An aspartate sits in a loop just after two prolines, and several side chains of a nanobody gather around it. The loop belongs to our target, a phospholipase from Actinomycetes, or possibly one domain of it. Every structure and every effect on binding described here comes from computation, with no experiment behind it.

Here is the target: MTEHHHHYGTSEPGSVILELGEGIGALVLDAPPDLAGQEIEISPSEGGPRTHSMVRERHTGVRTVYAAVYPVLAAGDYVVWRQDGSQAGQVTIRGGQASRFRWPEVTPAGLA

And here is the starting nanobody, our binder: EVQLVESGGGLVQAGGSLRLSCVASGITVSDRSLAWYRQPPGNERDWVATINKYGPGYADSVKGRFTVSRDNAKNTLYLQMNSLEPEDTATYYCWDRTNLIWGQGTLVTVSS

Backbone model:
């Protein structure tokens, strides 16, 4: 029987513990602050149940960021969903690492 | 065309209160994700509060002092600001994530 490994991710600000291992990765989804408190759904691109995580304010000691963290995901491709059912994008989860997705960022437009 | 118009800013002494309004046209506020941001002098815009179908959310720096709410009959978003501090001095903006539209801003100055 092969040895079973768990690793904690190091790139996520805040208190969430990531469980990294063989064929198991994590996702840090960077979001605009106004999405705080919203649950963001993702699902495997090839089909499967949706999972979700809440966007939370997170402090890195230097700055405040807003992210949803998915600490245990099977490796593979995922769709990130908007509330209206459209795709916000796609991301690949790799075993043994924390992947990142940036919400399709429209820099808040200044006044014209 | 969607428009957001903020009002209610002004000069207030520390410890005081203000209520800001954001009147919307071209959308209804009742089922939107709407947010308040603020831009302190010489700084980037910071998120303050959001109201969406899941309820209100607040930046840690304003929790317990600020309350976001909406009046669907008046199509208006409010920000009640209590226990104001000089650090709350900023131009406050209303933000509609669905249409990616800002209001023009209303200036709040908190004097010590």
């Amino acid at each position: 029987m092969t040895e079973h490994h768990h690793h904690y991710g190091t790139s996520e600000p805040g208190s969430v513990i990531l469980e990294l291992g063989e064929g198991i990765g994590a996702l840090v989804l960077d979001a605009p602050p106004d999405l705080a408190g919203q649950e963001i759904e993702i699902s495997p691109s090839e089909g499967g149940p949706r999972t979700h995580s809440m966007v939370r304010e997170r402090h890195t000691g230097v700055r405040t960021v807003y992210a949803a963290v998915y600490p245990v995901l099977a490796a593979g491709d995922y769709v990130v969903w908007r509330q209206d059912g459209s795709q916000a994008g796609q991301v690949t989860i790799r075993g043994g690492q924390a992947s990142r997705f940036r919400w399709p960022e429209v820099t808040p437009a200044g006044l014209a | 065309e969607v428009q957001l118009v903020e009002s209610g800013g002004g000069l207030v002494q520390a410890g005081g209160s203000l209520r800001l309004s954001c009147v919307a046209s071209g959308i209804t506020v009742s089922d939107r994700s709407l947010a308040w941001y603020r831009q302190p002098p010489g700084n980037e815009r910071d998120w303050v509060a959001t109201i969406n179908k899941y309820g209100p959310g607040y930046a840690d720096s304003v929790k317990g002092r600020f309350t976001v709410s909406r009046d669907n009959a008046k199509n208006t978003l409010y920000l009640q600001m209590n226990s104001l501090e000089p650090e709350d001095t900023a131009t406050y903006y209303c933000w509609d994530r669905t249409n990616l539209i800002w209001g023009q801003g209303t200036l709040v100055t908190v004097s010590s």

Numbering runs sequentially along each chain, without an antibody scheme. That aspartate is the target's Asp34. The binder's Tyr37 and Trp95 hydrogen-bond to it, Thr50 bonds to its backbone, Arg97 forms a salt bridge with it, and Trp47 rests against it. Each step edits the binder and is compared with the baseline, the best design so far.

We begin in CDR2, with tyrosine in place of Gly57, which has no lasting contact with the target. Computed binding goes down, and the variant cannot be placed reliably. Losing glycine's flexibility might matter in this starting sequence, but the contacts offer no explanation.

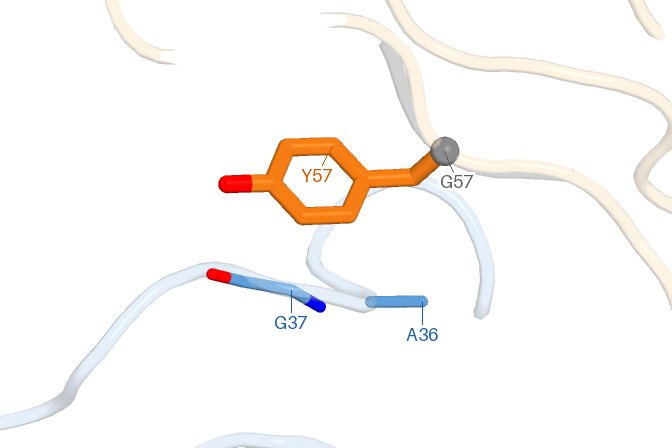
Tyrosine in place of Gly57, overlaid on the earlier pose near target Ala36 and Gly37, with the old residue gray, the new one orange and the target blue. In every panel, a dashed line is a polar contact in that particular model; the discussion ignores those that don't recur across predictions.

Next comes glutamate in place of Ala35, a CDR1 residue that grazes the target's Asp34. The edit is computed to be unfavorable, and no dependable complex emerges. A longer, negatively charged side chain probably crowds the aspartate and repels it too.

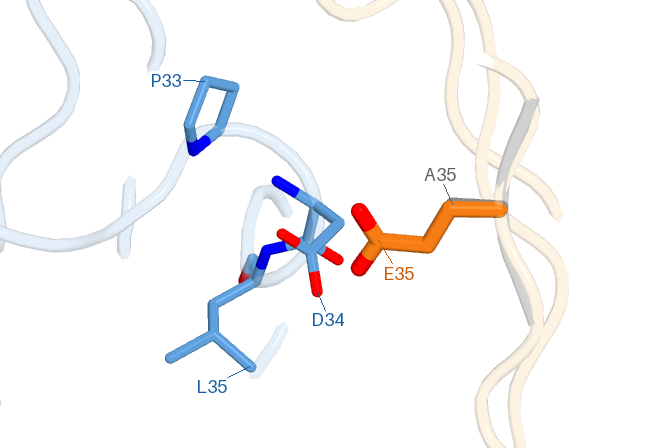
Glutamate in place of Ala35, overlaid on the earlier pose beside target Pro33, Asp34 and Leu35.

Now take threonine in place of Tyr54 and tyrosine in place of Arg97. In CDR2, Tyr54 lies against the target's Gln38 and hydrogen-bonds to its Gln83; in CDR3, Arg97 supplies the salt bridge and contacts target Pro32 and Leu35. The pair comes out behind in the prediction, with its placement uncertain. Losing the charge is a plausible cause, though either edit could contribute.

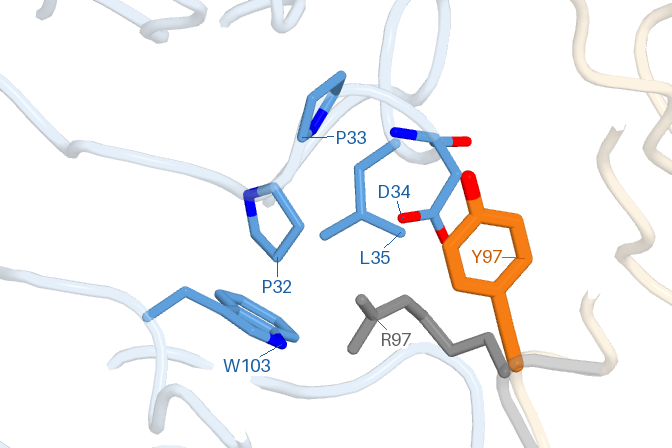
Tyrosine in place of Arg97, overlaid on the earlier pose near target Pro32, Asp34 and Leu35.

The following step puts aspartate in place of Asn52, which brushes the target's Gln38, and lysine in place of the salt-bridging Arg97. This is predicted to impair binding, and the model settles on no clear arrangement. Lysine keeps the charge but may miss arginine's hydrogen-bonding geometry, or the added acid may be unwelcome.

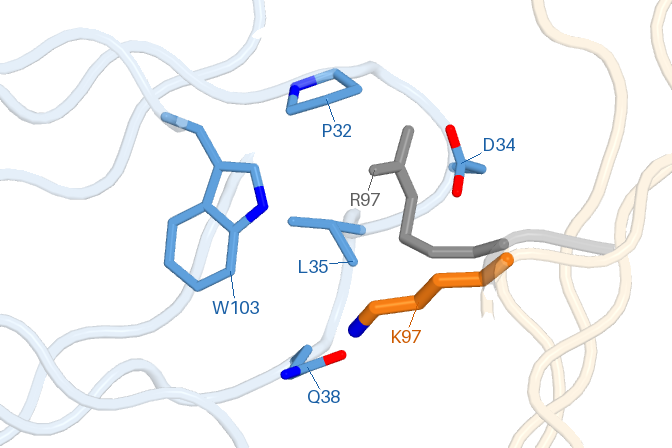
Lysine in place of Arg97, overlaid on the earlier pose near target Pro32, Asp34 and Leu35.

Consider asparagine in place of Ala35, at the edge of target Asp34, with tyrosine in place of Trp95, which bonds to that aspartate and leans on target Pro108. Computed binding drops, leaving no trustworthy contacts to inspect. Both edits may disturb the fit around Asp34.

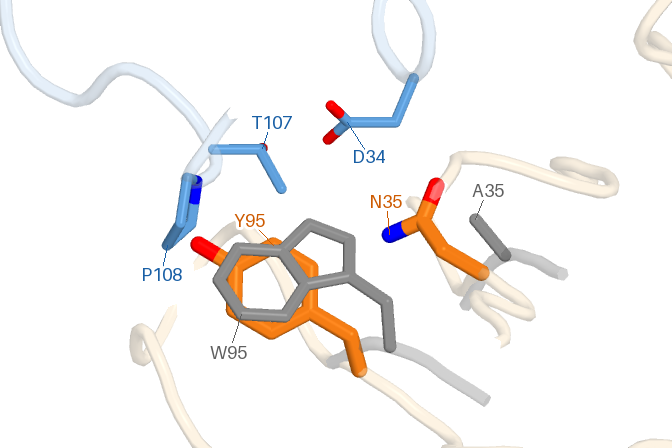
Tyrosine in place of Trp95 and asparagine in place of Ala35, with target Asp34, Thr107 and Pro108.

What about glutamine in place of Arg97, the salt-bridge partner of target Asp34, on its own? It is computed to be unfavorable, and the binding geometry becomes uncertain. Read alongside the tyrosine and lysine variants, this suggests that the site favors arginine's combination of charge, reach and shape.

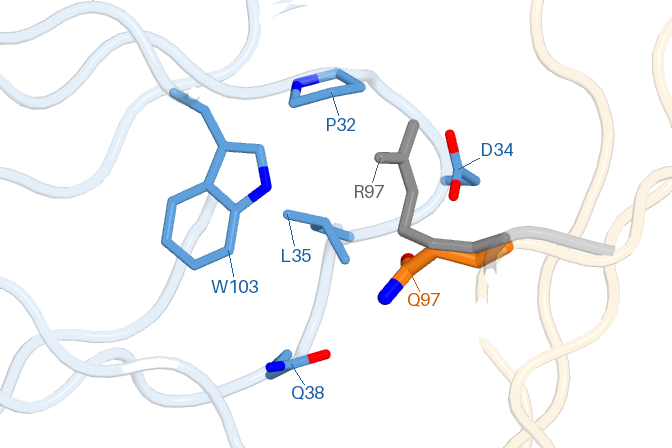
Glutamine in place of Arg97, overlaid on the earlier pose near target Pro32, Asp34 and Leu35.

Then we have arginine in place of Lys53, which just reaches target Gln83, and asparagine in place of Trp95, the ring against target Asp34 and Pro108. The modelled interface deteriorates, with no reliable docking. Removing the large ring could leave a gap, but this step cannot separate the two edits.

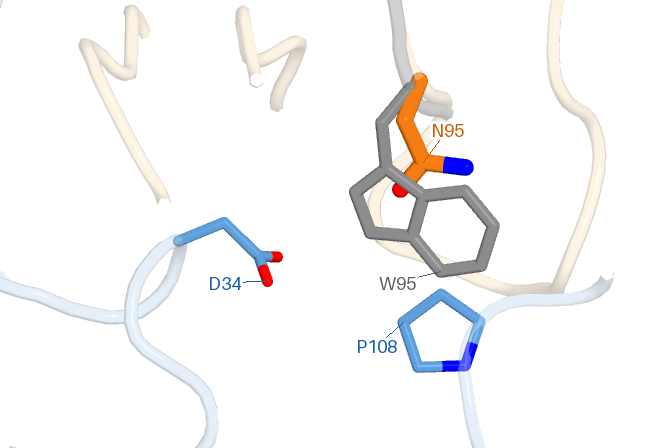
Asparagine in place of Trp95, overlaid on the earlier pose with target Asp34 and Pro108.

Still on the starting sequence, we put asparagine in place of Ser33, a CDR1 residue without a persistent target contact. Computed binding goes up, and this becomes the baseline. Asn33 lightly touches the target's Asp34, Leu35 and Gln38, while hydrogen bonds from binder Tyr37 to the Asp34 backbone and from binder Tyr54 to Gln83 disappear. Extra polar reach may help, but these contacts do not fully explain the gain.

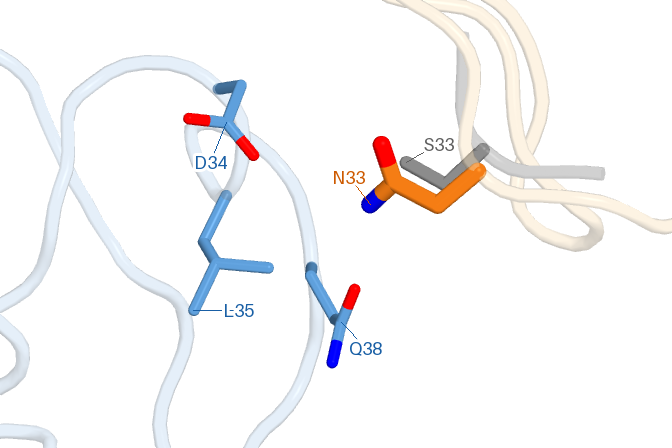
Asparagine in place of Ser33, with target Asp34, Leu35 and Gln38.

Over in CDR3, histidine goes in place of Leu100, which rests on the target's Glu105. The variant falls behind in the prediction. Histidine rests on the same glutamate, so the contacts leave the loss unexplained.

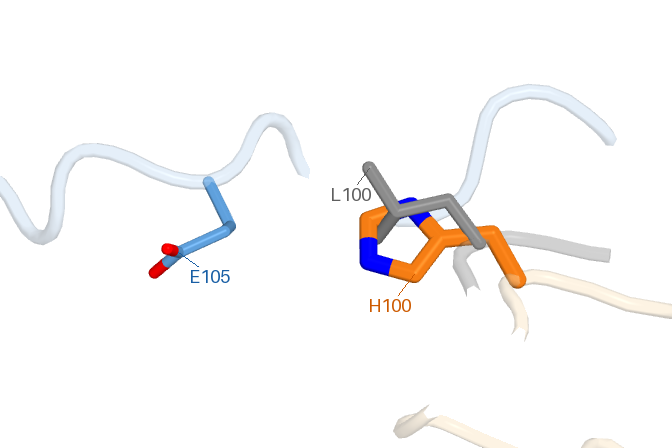
Histidine in place of Leu100, beside target Glu105.

We return to the fringe of target Asp34 with valine in place of Ala35. Computed binding goes down sharply, and the model finds no convincing complex. Acidic, polar and now hydrophobic replacements have all appeared in losing designs, asparagine as part of a pair. All are bigger than alanine, so lack of room is the likely common cause.

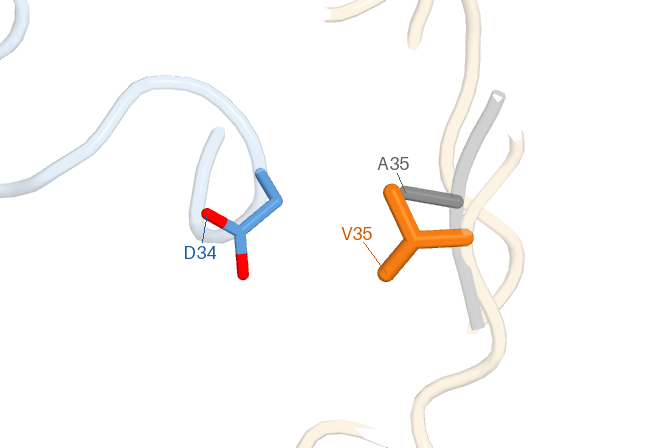
Valine in place of Ala35, beside target Asp34.

This step combines tyrosine in place of Gly57 with leucine in place of Thr98, in CDR3. Neither old residue holds a steady contact with the target. The modelled interface improves, and both edits enter the baseline.

The binder shifts, laying Tyr57 against the target's Ala36 and Gly37, and Leu98 against its Gln83 and Asp84. Binder Asn52 gains a hydrogen bond to the Ala36 backbone. Binder Tyr54 leaves target Gln38 to bond with Glu39 and touch Met54, while binder Tyr37 lets go of target Thr107. Broader packing probably helps. Notice that the same tyrosine lost on its own earlier: its effect may depend on Asn33 or Leu98, or leucine may supply the whole gain.

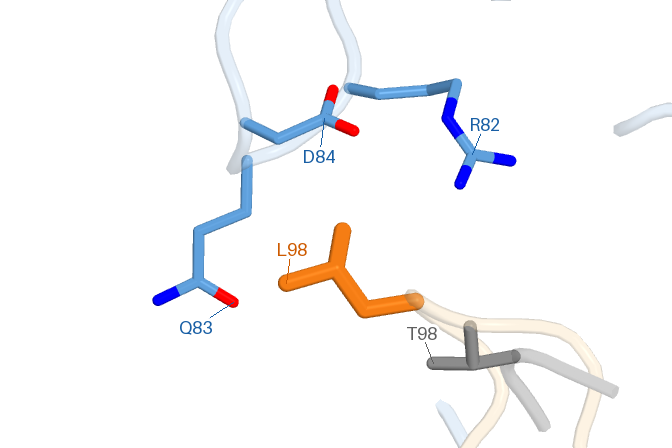
Leucine in place of Thr98, with target Arg82, Gln83 and Asp84.

From there, take arginine in place of Thr50, which bonds to the target's Asp34 backbone, and tyrosine in place of Leu98, which covers its Gln83 and Asp84. Together they are predicted to impair binding severely. The binder moves again: Arg50 still touches Asp34 but bonds to the target's Ala36 backbone, and Tyr98 finds no stable partner. Despite new contacts with target Glu105 and Thr107, the binder's Asn52 and Tyr54 lose their hydrogen bonds. The added bulk may push CDR2 out of position.

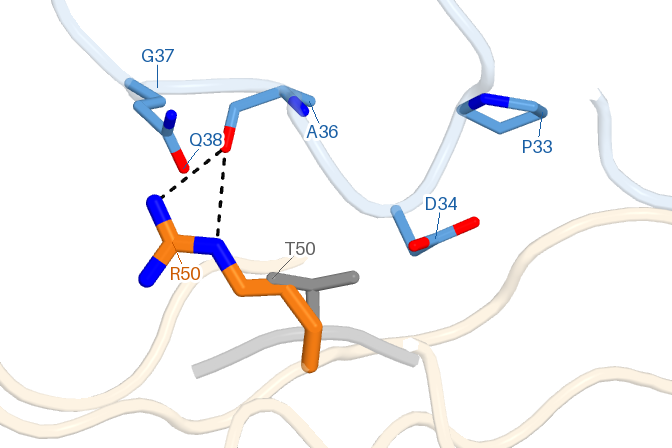
Arginine in place of Thr50, with target Pro33, Asp34, Ala36 and Gly37.

Now a single edit, isoleucine in place of Thr50, at that same bond to the target's Asp34 backbone. It is computed to be strongly unfavorable, with no credible placement. Isoleucine keeps threonine's branching but, like arginine, is larger and lacks the hydroxyl. A compact hydrogen-bonding side chain seems to suit this spot.

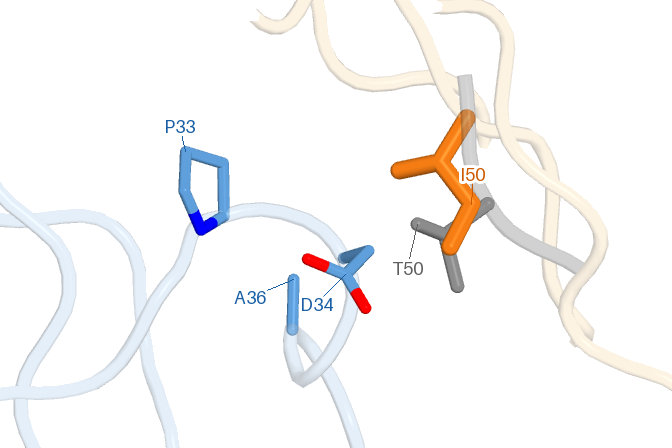
Isoleucine in place of Thr50, with target Pro33, Asp34 and Ala36.

Next is arginine in place of Leu100, which in this baseline lies against target Val106. Computed binding is about level, so leucine stays. Arginine forms a salt bridge with the target's Glu105 but also approaches its positively charged Arg82, and the attraction and repulsion may cancel.

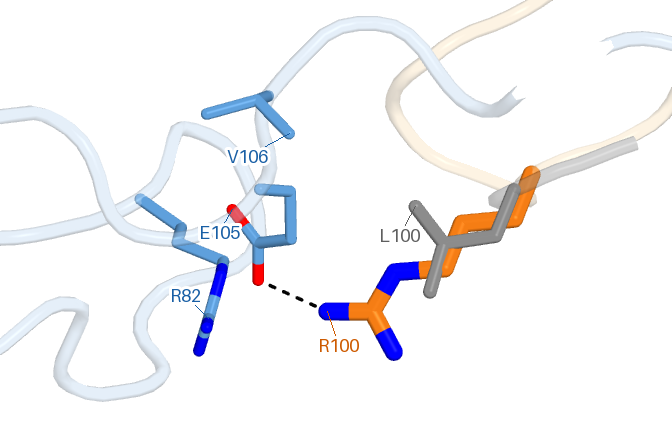
Arginine in place of Leu100, with target Arg82, Glu105 and Val106.

Back in CDR2, asparagine goes in place of Tyr54, which hydrogen-bonds to the target's Glu39 and contacts its Met54. This comes out ahead in the prediction and joins the baseline. Asn54 keeps the methionine contact and bonds to the backbone of target Gly37. A short amide may fit this stretch of strand more comfortably than a long aromatic side chain.

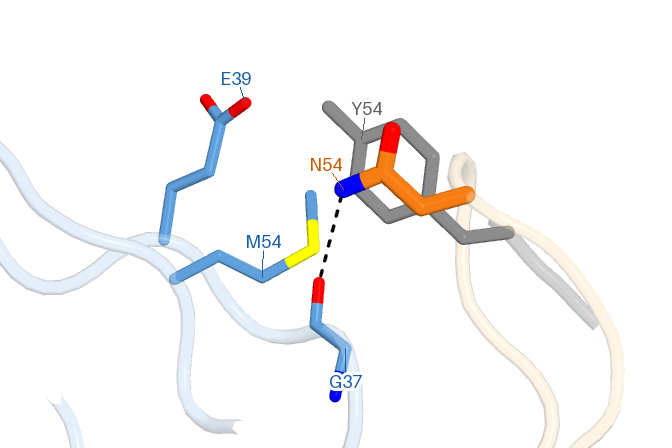
Asparagine in place of Tyr54, with target Gly37, Glu39 and Met54.

We follow with glutamate in place of Asn33, by now bonded to the target's Asp34 backbone, and methionine in place of Tyr57, which covers its Ala36 and Gly37. The modelled interface deteriorates badly, and the binder's position is unresolved. An acid near Asp34 could be repelled, and methionine may pack less well than a flat ring; we cannot tell which matters more.

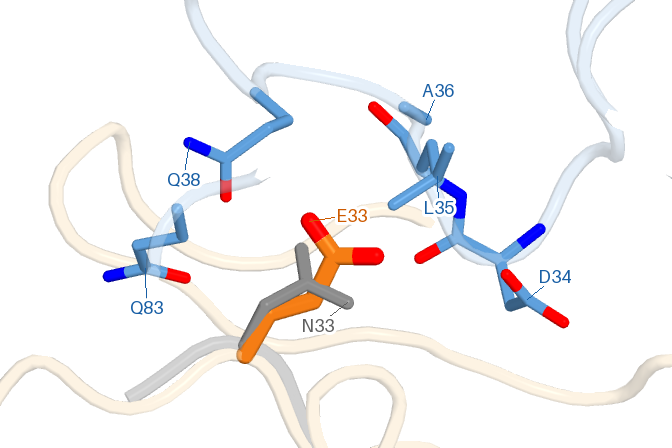
Glutamate in place of Asn33, overlaid on the earlier pose near target Asp34, Leu35 and Gln38.

How about arginine in place of Asn99, a CDR3 residue with no regular partner on the target? Predicted binding hardly moves, and the baseline is kept. Arginine finds no partner either, which presumably explains the indifference.

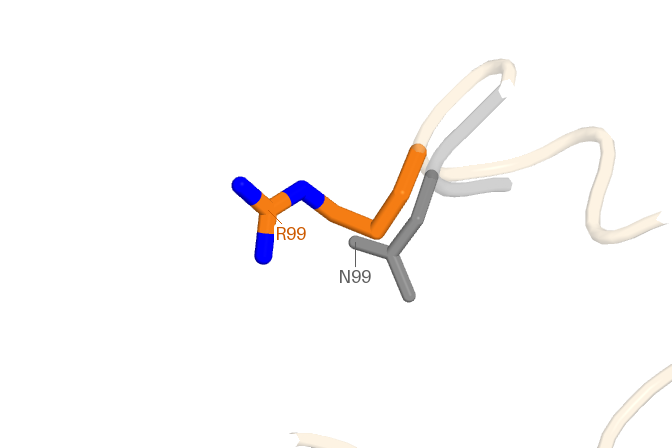
Arginine in place of Asn99, with no target residue near enough to draw.

Another step brings glutamine in place of Asn54, bonded to the target's Gly37 backbone, and asparagine in place of Leu98, against its Gln83 and Asp84. Computed binding declines. Gln54 still touches target Gly37 and Met54 but lacks the hydrogen bond, and Asn98 keeps only Gln83. Binder Thr50 also switches its backbone bond from target Asp34 to Pro33. Either an overlong amide or reduced packing could be responsible.

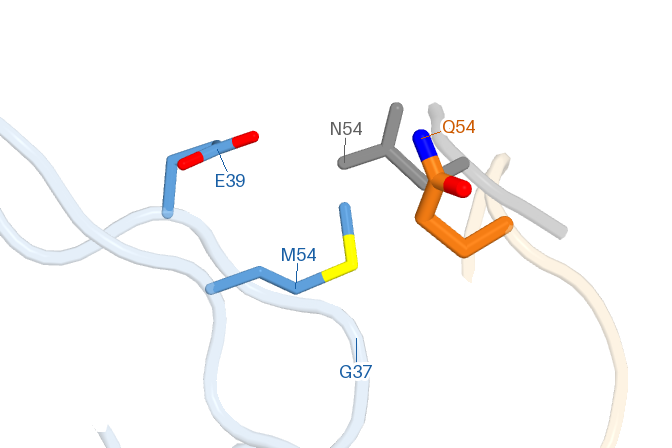
Glutamine in place of Asn54, with target Gly37, Glu39 and Met54.

Now put methionine in place of Asn33 and leucine in place of Asn54, where the amides bond to the target backbone at Asp34 and Gly37. The pair comes out far behind in the prediction. Met33 lies against target Leu35 and Gln38, while Leu54 only skims Gly37 and Met54. Both backbone bonds vanish, as does the one from binder Asn52 to target Ala36. Hydrophobic contact apparently cannot replace this polar network.

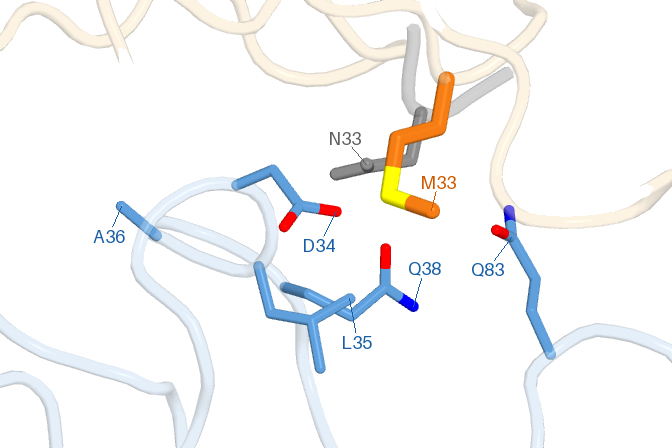
Methionine in place of Asn33, with target Asp34, Leu35 and Gln38.

The best design overall therefore carries asparagine in place of Ser33, asparagine in place of Tyr54, tyrosine in place of Gly57 and leucine in place of Thr98. Its computed binding is far better than the starting design's, and its interface is modelled with confidence.

Here is its sequence: EVQLVESGGGLVQAGGSLRLSCVASGITVSDRNLAWYRQPPGNERDWVATINKNGPYYADSVKGRFTVSRDNAKNTLYLQMNSLEPEDTATYYCWDRLNLIWGQGTLVTVSS

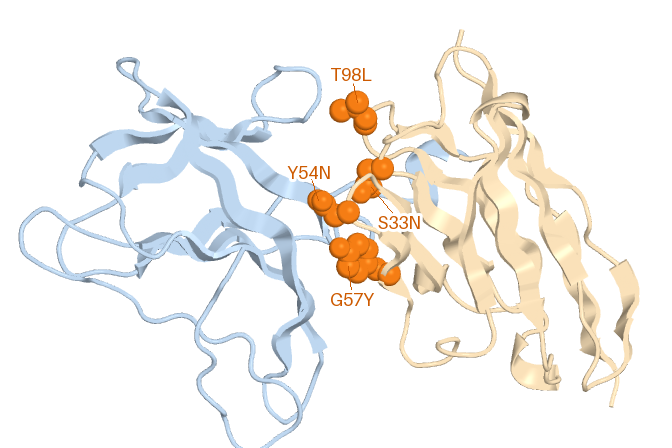
The whole final complex, with the target pale blue, the binder pale orange and the side chains that differ from the start as orange spheres.

So what does this target want from a binder? The predictions favor a close enclosure of its Asp34: arginine at binder position 97 for the salt bridge, Tyr37 and Trp95 for hydrogen bonds and packing, Trp47 alongside, and a small alanine at 35. They also favor short polar side chains that meet the target's backbone, with the binder's Asn33 and Thr50 bonding at Asp34, Asn52 at Ala36, and Asn54 at Gly37.

Around that core, the favored design lays Tyr57 over target Ala36 and Gly37 and Leu98 against target Gln83 and Asp84, a gain seen only with the two together. Its Lys53 and Lys63 pair with the target's Glu39 and Glu57, though neither bridge is tested alone. Arginine at binder position 99 or 100 brings no computed benefit. The predictions argue against bulk at 35 or 50, acids close to the target's Asp34, replacing Arg97 or Trp95, and trading the backbone-bonding side chains for hydrophobic ones.